# Tuning a minibinder against the endoribonuclease YbeY

Our target is YbeY from Actinomycetota: MIPDVFVANEQDEIRVDEEFWVELAKGVLESQGVSGAGELSVLFVDEAAIASLNERFMNKSGPTDVLSFPIDLDSTLGGRSPDSGGTGPAGGGPKKSDLPYLLGDVVICPKVAMVQCEEHLGDRGHDGSFDDEIALLLVHGILHLRGMDHEQDDEAEIMEAKEDEILSSIYRPLKERRQR

We start from this 76-residue minibinder: GRYEVIRNVVEELYKTKELEKVLERLLKAKEPEQPVIFYLSKEDGDIYFVRVQRVGDYFVFKVIALGYIAVPIPPQ

Co-folded model of the target and the binder:
Amino acid sequence: MIPDVFVANEQDEIRVDEEFWVELAKGVLESQGVSGAGELSVLFVDEAAIASLNERFMNKSGPTDVLSFPIDLDSTLGGRSPDSGGTGPAGGGPKKSDLPYLLGDVVICPKVAMVQCEEHLGDRGHDGSFDDEIALLLVHGILHLRGMDHEQDDEAEIMEAKEDEILSSIYRPLKERRQR
Amino acid sequence: GRYEVIRNVVEELYKTKELEKVLERLLKAKEPEQPVIFYLSKEDGDIYFVRVQRVGDYFVFKVIALGYIAVPIPPQ
């Protein structure tokens, strides 16, 4: 079973081809051997929104280009009366096995990508375009989600090599087909 | 900590007519629907995105970056 990808565009400053990014994200997950009833969320948001997330969860000021949030399923189900005598997490509601396996969230700011994409012209086949930048950020964000459960999460050279492989084998063929 | 934030965000969302319309649609759908994203801006400048979907007898509210809460659907 191929994981489901949910893409939502929550900004209107920069045009985003949501269907293309769904297709890329699914291809990336498949190429990385992700299977089962998993779900990825990709959100395109404005600068104010990503800055809020960046400050609250990364302790950095200002907007950024991409954030990845792995899922933490410490769920709390509804309110409980203190008088019930209950202790610990409530056991009501759907069981974890009943929920799709949530891979996490990738949040991208298209405005930041648009401002910075020309800086990457010539880097490993990047053509300086907005689309090449979004593709890089999306692939980067997905790879971070997959590495966040692993203690070995920061070998940048290995990650860049994986990014380059995915962009070359998955993204660029999709990009060429769309142009036709 | 996190559940209080999640609960407060979801409670604020329940005050909106937009959520009411989405929940009604999710109740009536014969087929699984795509999740719906809500944007909520607090007075302190904090911005939240809440993904809402139906899973069986529950509405699941996923607050991006924080976690989720599942709200039972009343018997119809």

The site includes the target's strand residues F6, L43, F69 and D105, a helix running through S52, R56 and F57, and loops around P94 and L99. The binder meets it mainly with its own strands and loops. Nothing here is measured: every structure and every effect on binding is a model's prediction.

## Trial 1: R51K

R51K, in the binder's second strand, ranks higher. Like arginine, lysine rests against the target's F6, forms a salt bridge with E39 and hydrogen-bonds to S41, so these contacts don't explain the gain. K51 enters the working design.

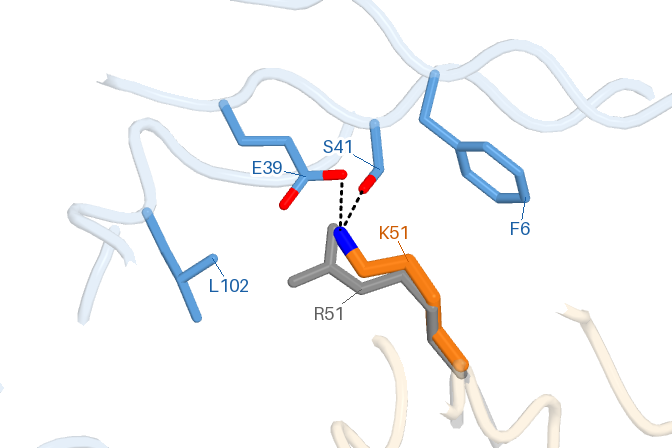
R51K beside the target's F6, E39 and S41, with the old side chain gray, the new one orange and target residues blue. Throughout, dashed lines are the polar contacts of just the one model drawn; the text goes by what most predictions agree on, which may be fewer bonds.

## Trial 2: I64V

With I64V, computed binding holds about level. This loop residue stays against the target's D105 and trades L43 for F69, so a slightly smaller hydrophobic side chain seems to serve equally well. We keep isoleucine.

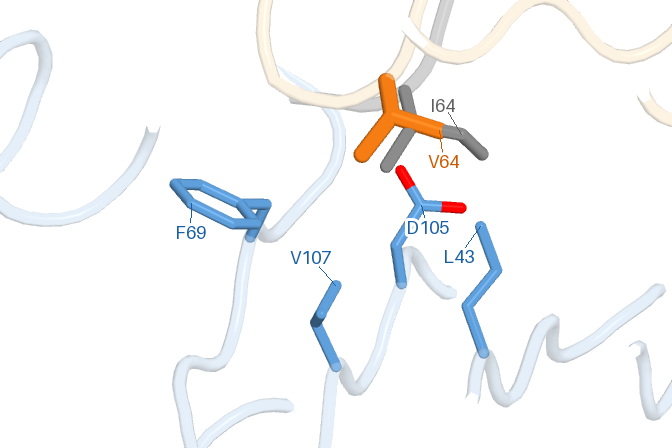
I64V among the target's L43, F69, D105 and V107.

## Trial 3: I37L and Y68R

Together, I37L and Y68R come out ahead in the prediction. In the first strand, leucine keeps the target's F6, E10 and L43 but loses A8. In the fourth, arginine gives up tyrosine's contact with the target's T76, retains L99, adds L102 and hydrogen-bonds to the backbone of P100.

A long side chain with a polar tip plausibly suits that loop, but the pose also shifts, and neither mutation can take sole credit. Both carry forward.

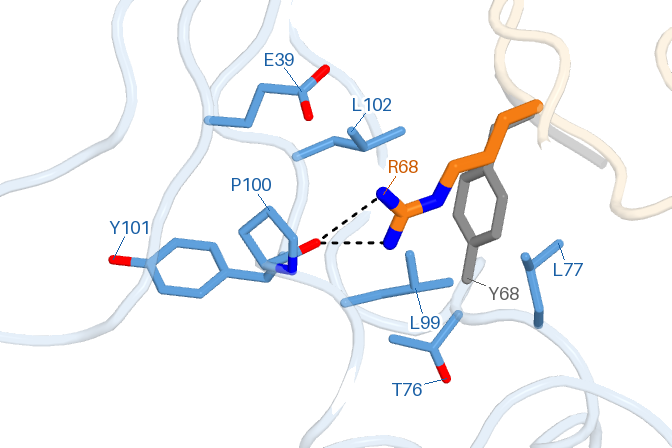
Y68R near the target's T76, L99, P100 and L102.

## Trial 4: D46E

D46E leaves the ranking essentially unchanged. The longer acid, in the second strand, still lies against the target's R56 but loses the salt bridge to it. Meanwhile, the binder's R68 gains one with the target's D74, perhaps compensating. Aspartate stays.

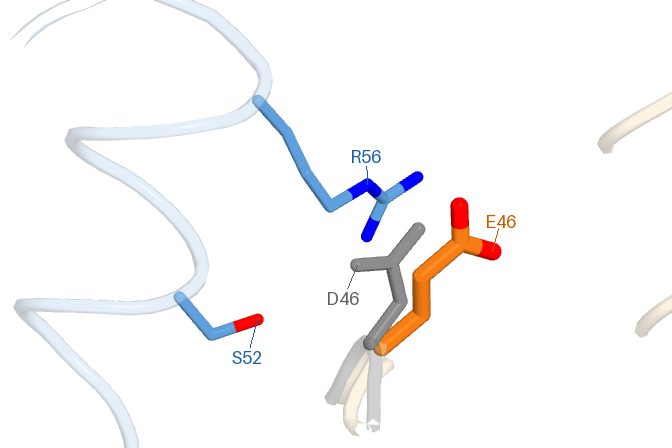
D46E beside the target's S52 and R56.

## Trial 5: F49S and Y58H

The calculation strongly disfavors F49S with Y58H. The variant cannot be placed reliably, so we have only the old contacts to consider. The binder's F49 covers the target's E10, L43, V45 and A49, a patch serine is probably too small to fill. Its Y58, in the third strand, lies along the target's G92, G93 and P94 and hydrogen-bonds to the G92 backbone. Either loss could be responsible, and we drop both mutations.

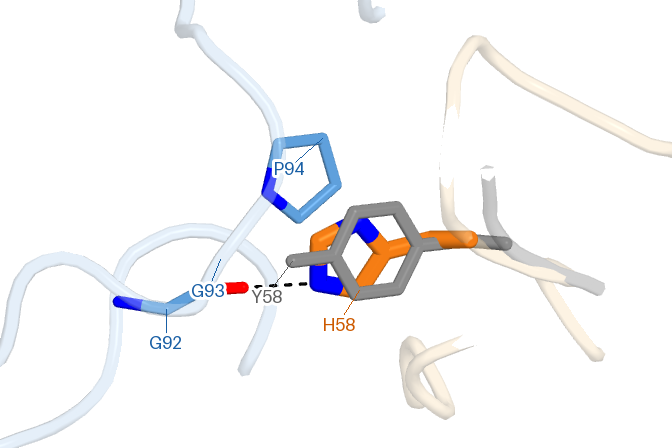
Y58H at the target's G92, G93 and P94.

## Trial 6: Y48Q

Y48Q underperforms in silico. This second-strand tyrosine lies against the target's R56, whereas glutamine offers it a hydrogen bond. A broad aromatic face may suit arginine better, even though the variant picks up contacts elsewhere. We keep tyrosine.

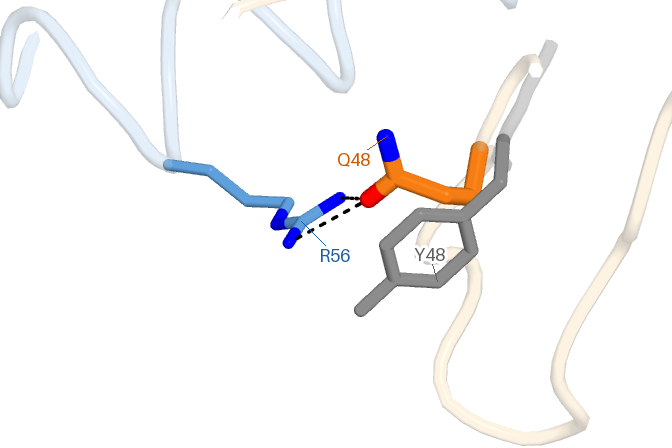
Y48Q next to the target's R56.

## Trial 7: I64R

Computed binding goes down sharply with I64R, and no dependable pose emerges. Isoleucine nestles against the target's L43 and D105. That aspartate might look like a partner for arginine, but since valine is tolerated here, the likelier reading is a compact spot with little room for a long, charged side chain. I64 remains.

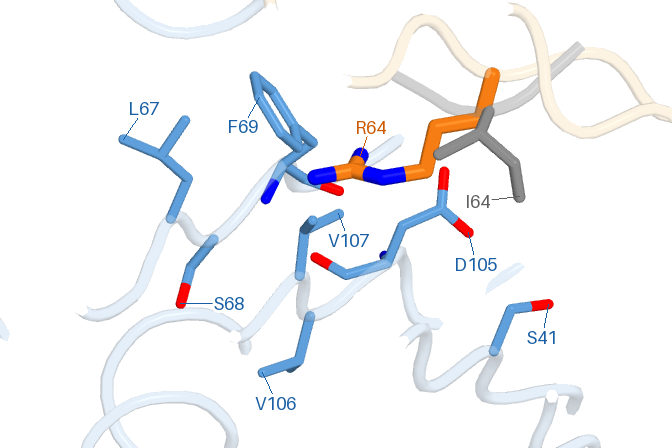
I64R, laid onto the earlier design's pose, near the target's S41, F69, D105 and V107.

## Trial 8: Y3N and Y39K

The pair Y3N and Y39K is favored by the calculation. In the first helix, position 3 goes from brushing the target's P89 to brushing S75 and T76. In the first strand, Y39 has no stable partner, while lysine forms a salt bridge with the target's D46. The binder's L37 also regains the target's A8.

The new charge pair is an attractive explanation, though it is not tested alone. Both mutations join the working design.

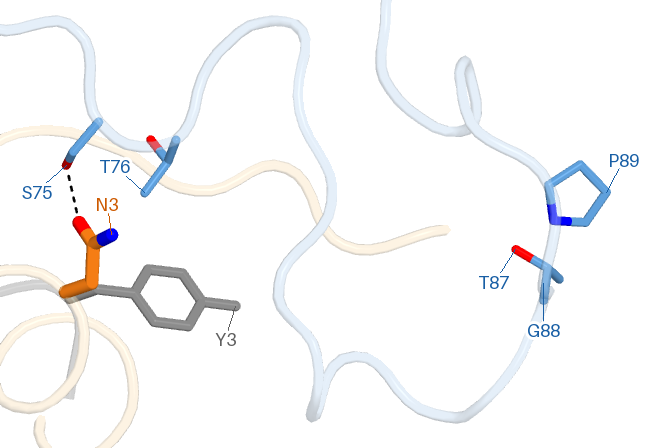
Y3N near the target's S75, T76 and P89.

## Trial 9: F49Y and R68Y

F49Y with R68Y ranks lower. Tyrosine 49 keeps all of phenylalanine's partners. Tyrosine 68 retains the target's L99 and L102 and adds L77, but loses the hydrogen bond to the P100 backbone. The binder's K39 also loses its salt bridge, and its I47 loses some contact with the target's helix. The cost could come from either mutation, so neither is kept.

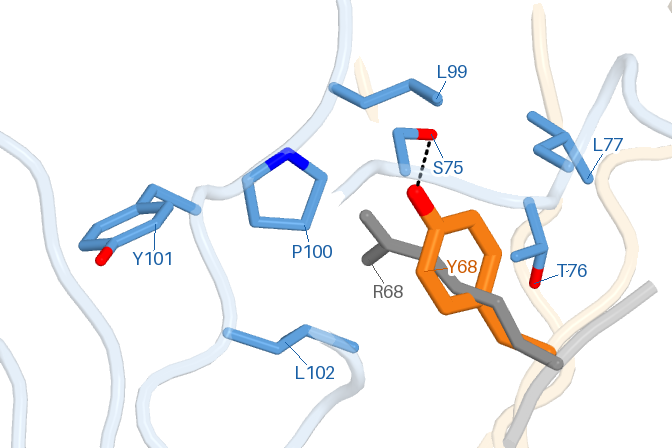
R68Y beside the target's L77, L99, P100 and L102.

## Trial 10: R2I and V55S

R2I and V55S make little difference to the prediction. In the first helix, R2 only grazes the target's L73 and S75, and isoleucine finds no lasting partner. In the second strand, serine turns valine's contact with the target's L99 into a light touch on D98 and L99. Both positions look peripheral, and the working design stands.

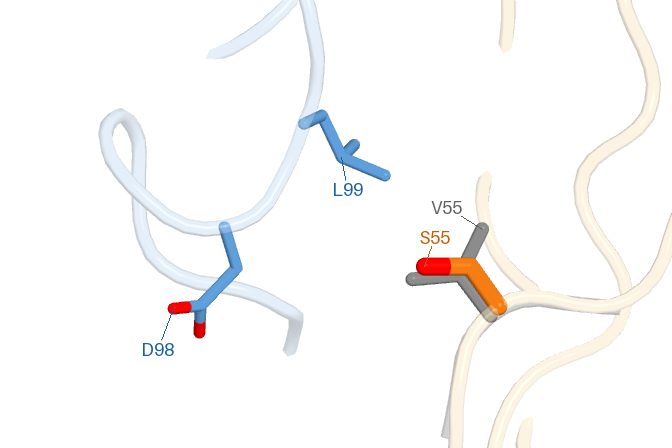
V55S near the target's D98 and L99.

## Trial 11: V60F and A65V

The combination of V60F and A65V comes out far behind in the prediction. In the third strand, phenylalanine reaches the target's P94 and L99, where valine only skims L99, but the binder's V55 loses its own L99 contact. In the loop, valine 65 keeps alanine's contacts with the target's F57 and F69 and its backbone hydrogen bond to D105.

These contacts don't explain so large a fall, though crowding at either position is possible. We discard both.

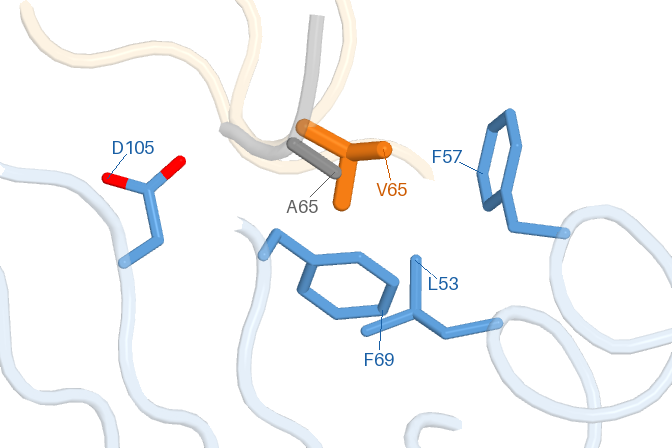
A65V among the target's L53, F57, F69 and D105.

## Trial 12: A65E

On its own, A65E ranks much lower. Glutamate still meets the target's F57 and F69, but the backbone hydrogen bond to D105 disappears. A negative charge between aromatic rings and near an aspartate is probably a poor fit. Taken with the valine variant, this suggests a preference for something small and uncharged. Alanine stays.

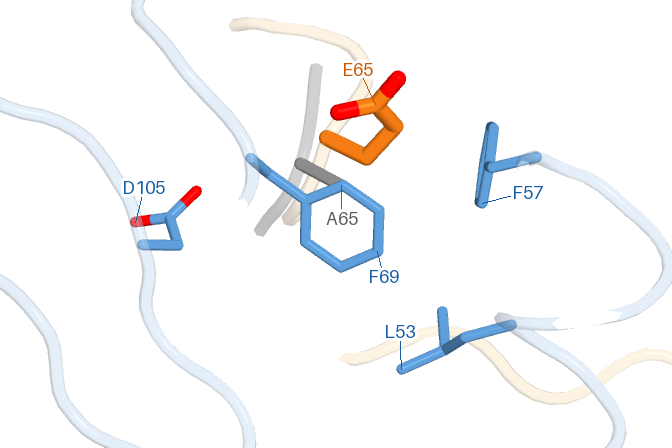
A65E among the target's L53, F57, F69 and D105.

## Trial 13: I47V and L66F

Computed binding goes down with I47V and L66F. The binder's I47, in the second strand, lies against the target's A48, A49 and S52, with backbone hydrogen bonds to S52 and R56. Valine keeps only a faint touch on S52. In the fourth strand, phenylalanine retains leucine's contact with the target's F57 and adds R56.

The looser hold on the helix may be the cost, although the two changes aren't separated. Neither carries forward.

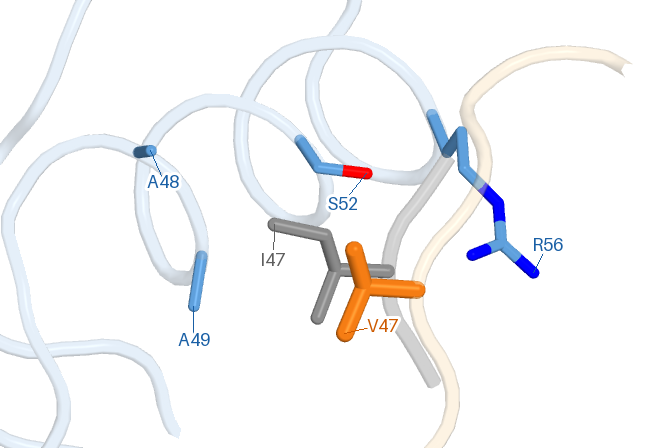
I47V against the target's A48, A49, S52 and R56.

## Trial 14: N3S and R7L

N3S and R7L, both in the first helix, rank about even with the working design. Serine meets the target's L77 instead of skimming S75 and T76, and leucine reaches R80 where arginine has no regular partner. Extra contact with this possibly flexible loop seems to buy little, so we keep neither.

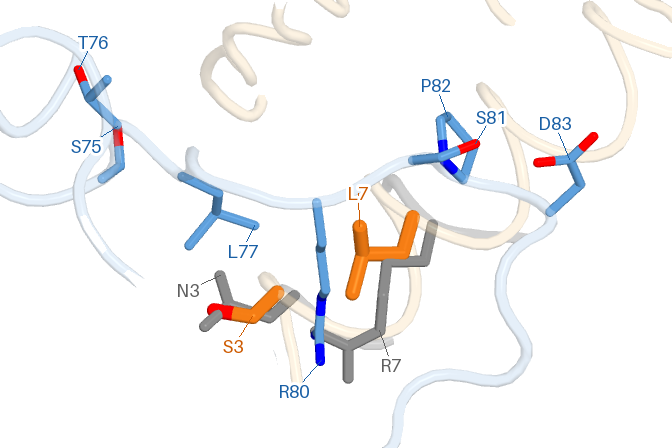
N3S and R7L along the target's loop from S75 to D83.

## Trial 15: R7L and K51R

For R7L with K51R, the calculation shows no real preference. This time leucine 7 makes no persistent contact, and arginine 51 matches lysine's interactions with the target's F6, E39 and S41. Lysine's earlier advantage may therefore depend on the rest of the sequence. R7 and K51 remain.

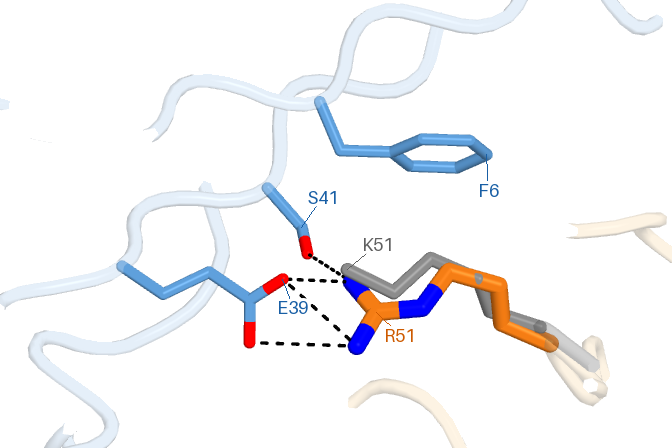
K51R beside the target's F6, E39 and S41.

## Trial 16: K62V

K62V performs about the same in silico. This third-strand position keeps the target's L102 but loses its salt bridge to D105. The pose shifts, and the binder's R68 pairs with the target's D72, which may offset the loss. We retain lysine.

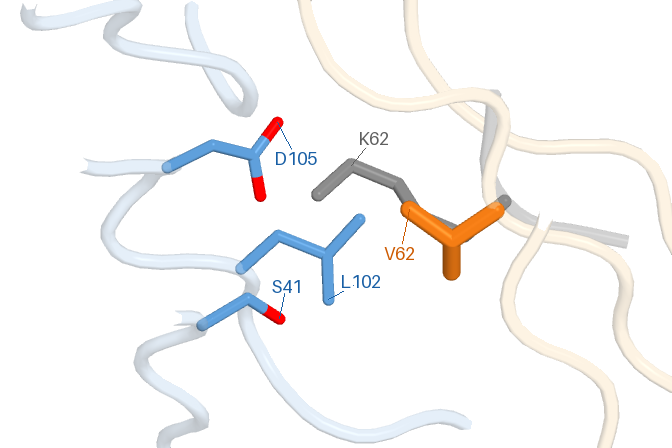
K62V near the target's S41, L102 and D105.

## Trial 17: P35Y and R68Y

P35Y with R68Y is disfavored by the calculation. Tyrosine 35, in a loop, touches the target's F6 as proline does, but the nearby binder residue L37 loses the target's F6, A8 and L43. Tyrosine 68 meets the target's T76, L99 and L102, again without the P100 hydrogen bond. Both variants carrying R68Y fall behind, which points toward arginine, although each has a second mutation. We keep P35 and R68.

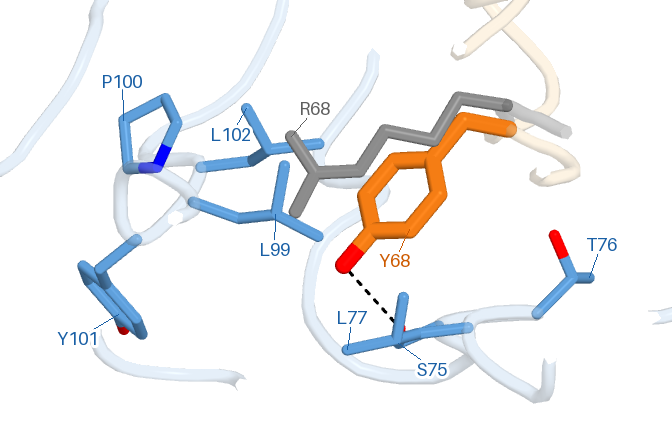
R68Y beside the target's T76, L99, P100 and L102.

## The resulting design

The best design is the one from trial 8, carrying Y3N, I37L, Y39K, R51K and Y68R. It ranks far above the start, and its interface is predicted with confidence.

Its sequence is: GRNEVIRNVVEELYKTKELEKVLERLLKAKEPEQPVLFKLSKEDGDIYFVKVQRVGDYFVFKVIALGRIAVPIPPQ

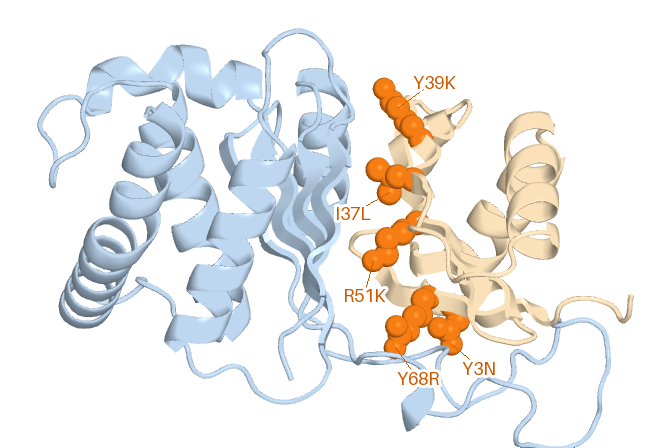
The final complex, with the target pale blue, the binder pale orange and side chains that differ from the start as orange spheres.

## What this target wants

The predictions favor hydrophobic cover for the target's F6, L43 and V45, supplied by the binder's P35, L37 and F49. Along the target's helix, they favor isoleucine at binder position 47 and an aromatic ring at 48 against R56. Near the target's F57, F69 and D105, they favor compact, uncharged side chains: isoleucine or valine at 64, and alanine at 65.

Around that core, the favored design places K39 by the target's D46, a positive residue at 51 by E39, Y58 along the P94 loop and R68 at the P100 backbone. Several of these preferences rest on paired mutations and remain tentative. Binder positions 2, 7, 46, 55 and 62 appear more forgiving.

The clearest things to avoid, by these predictions, are arginine at 64, glutamate at 65 and glutamine at 48. Shrinking 49 and 58 together, or enlarging 60 and 65 together, is also predicted to cost dearly.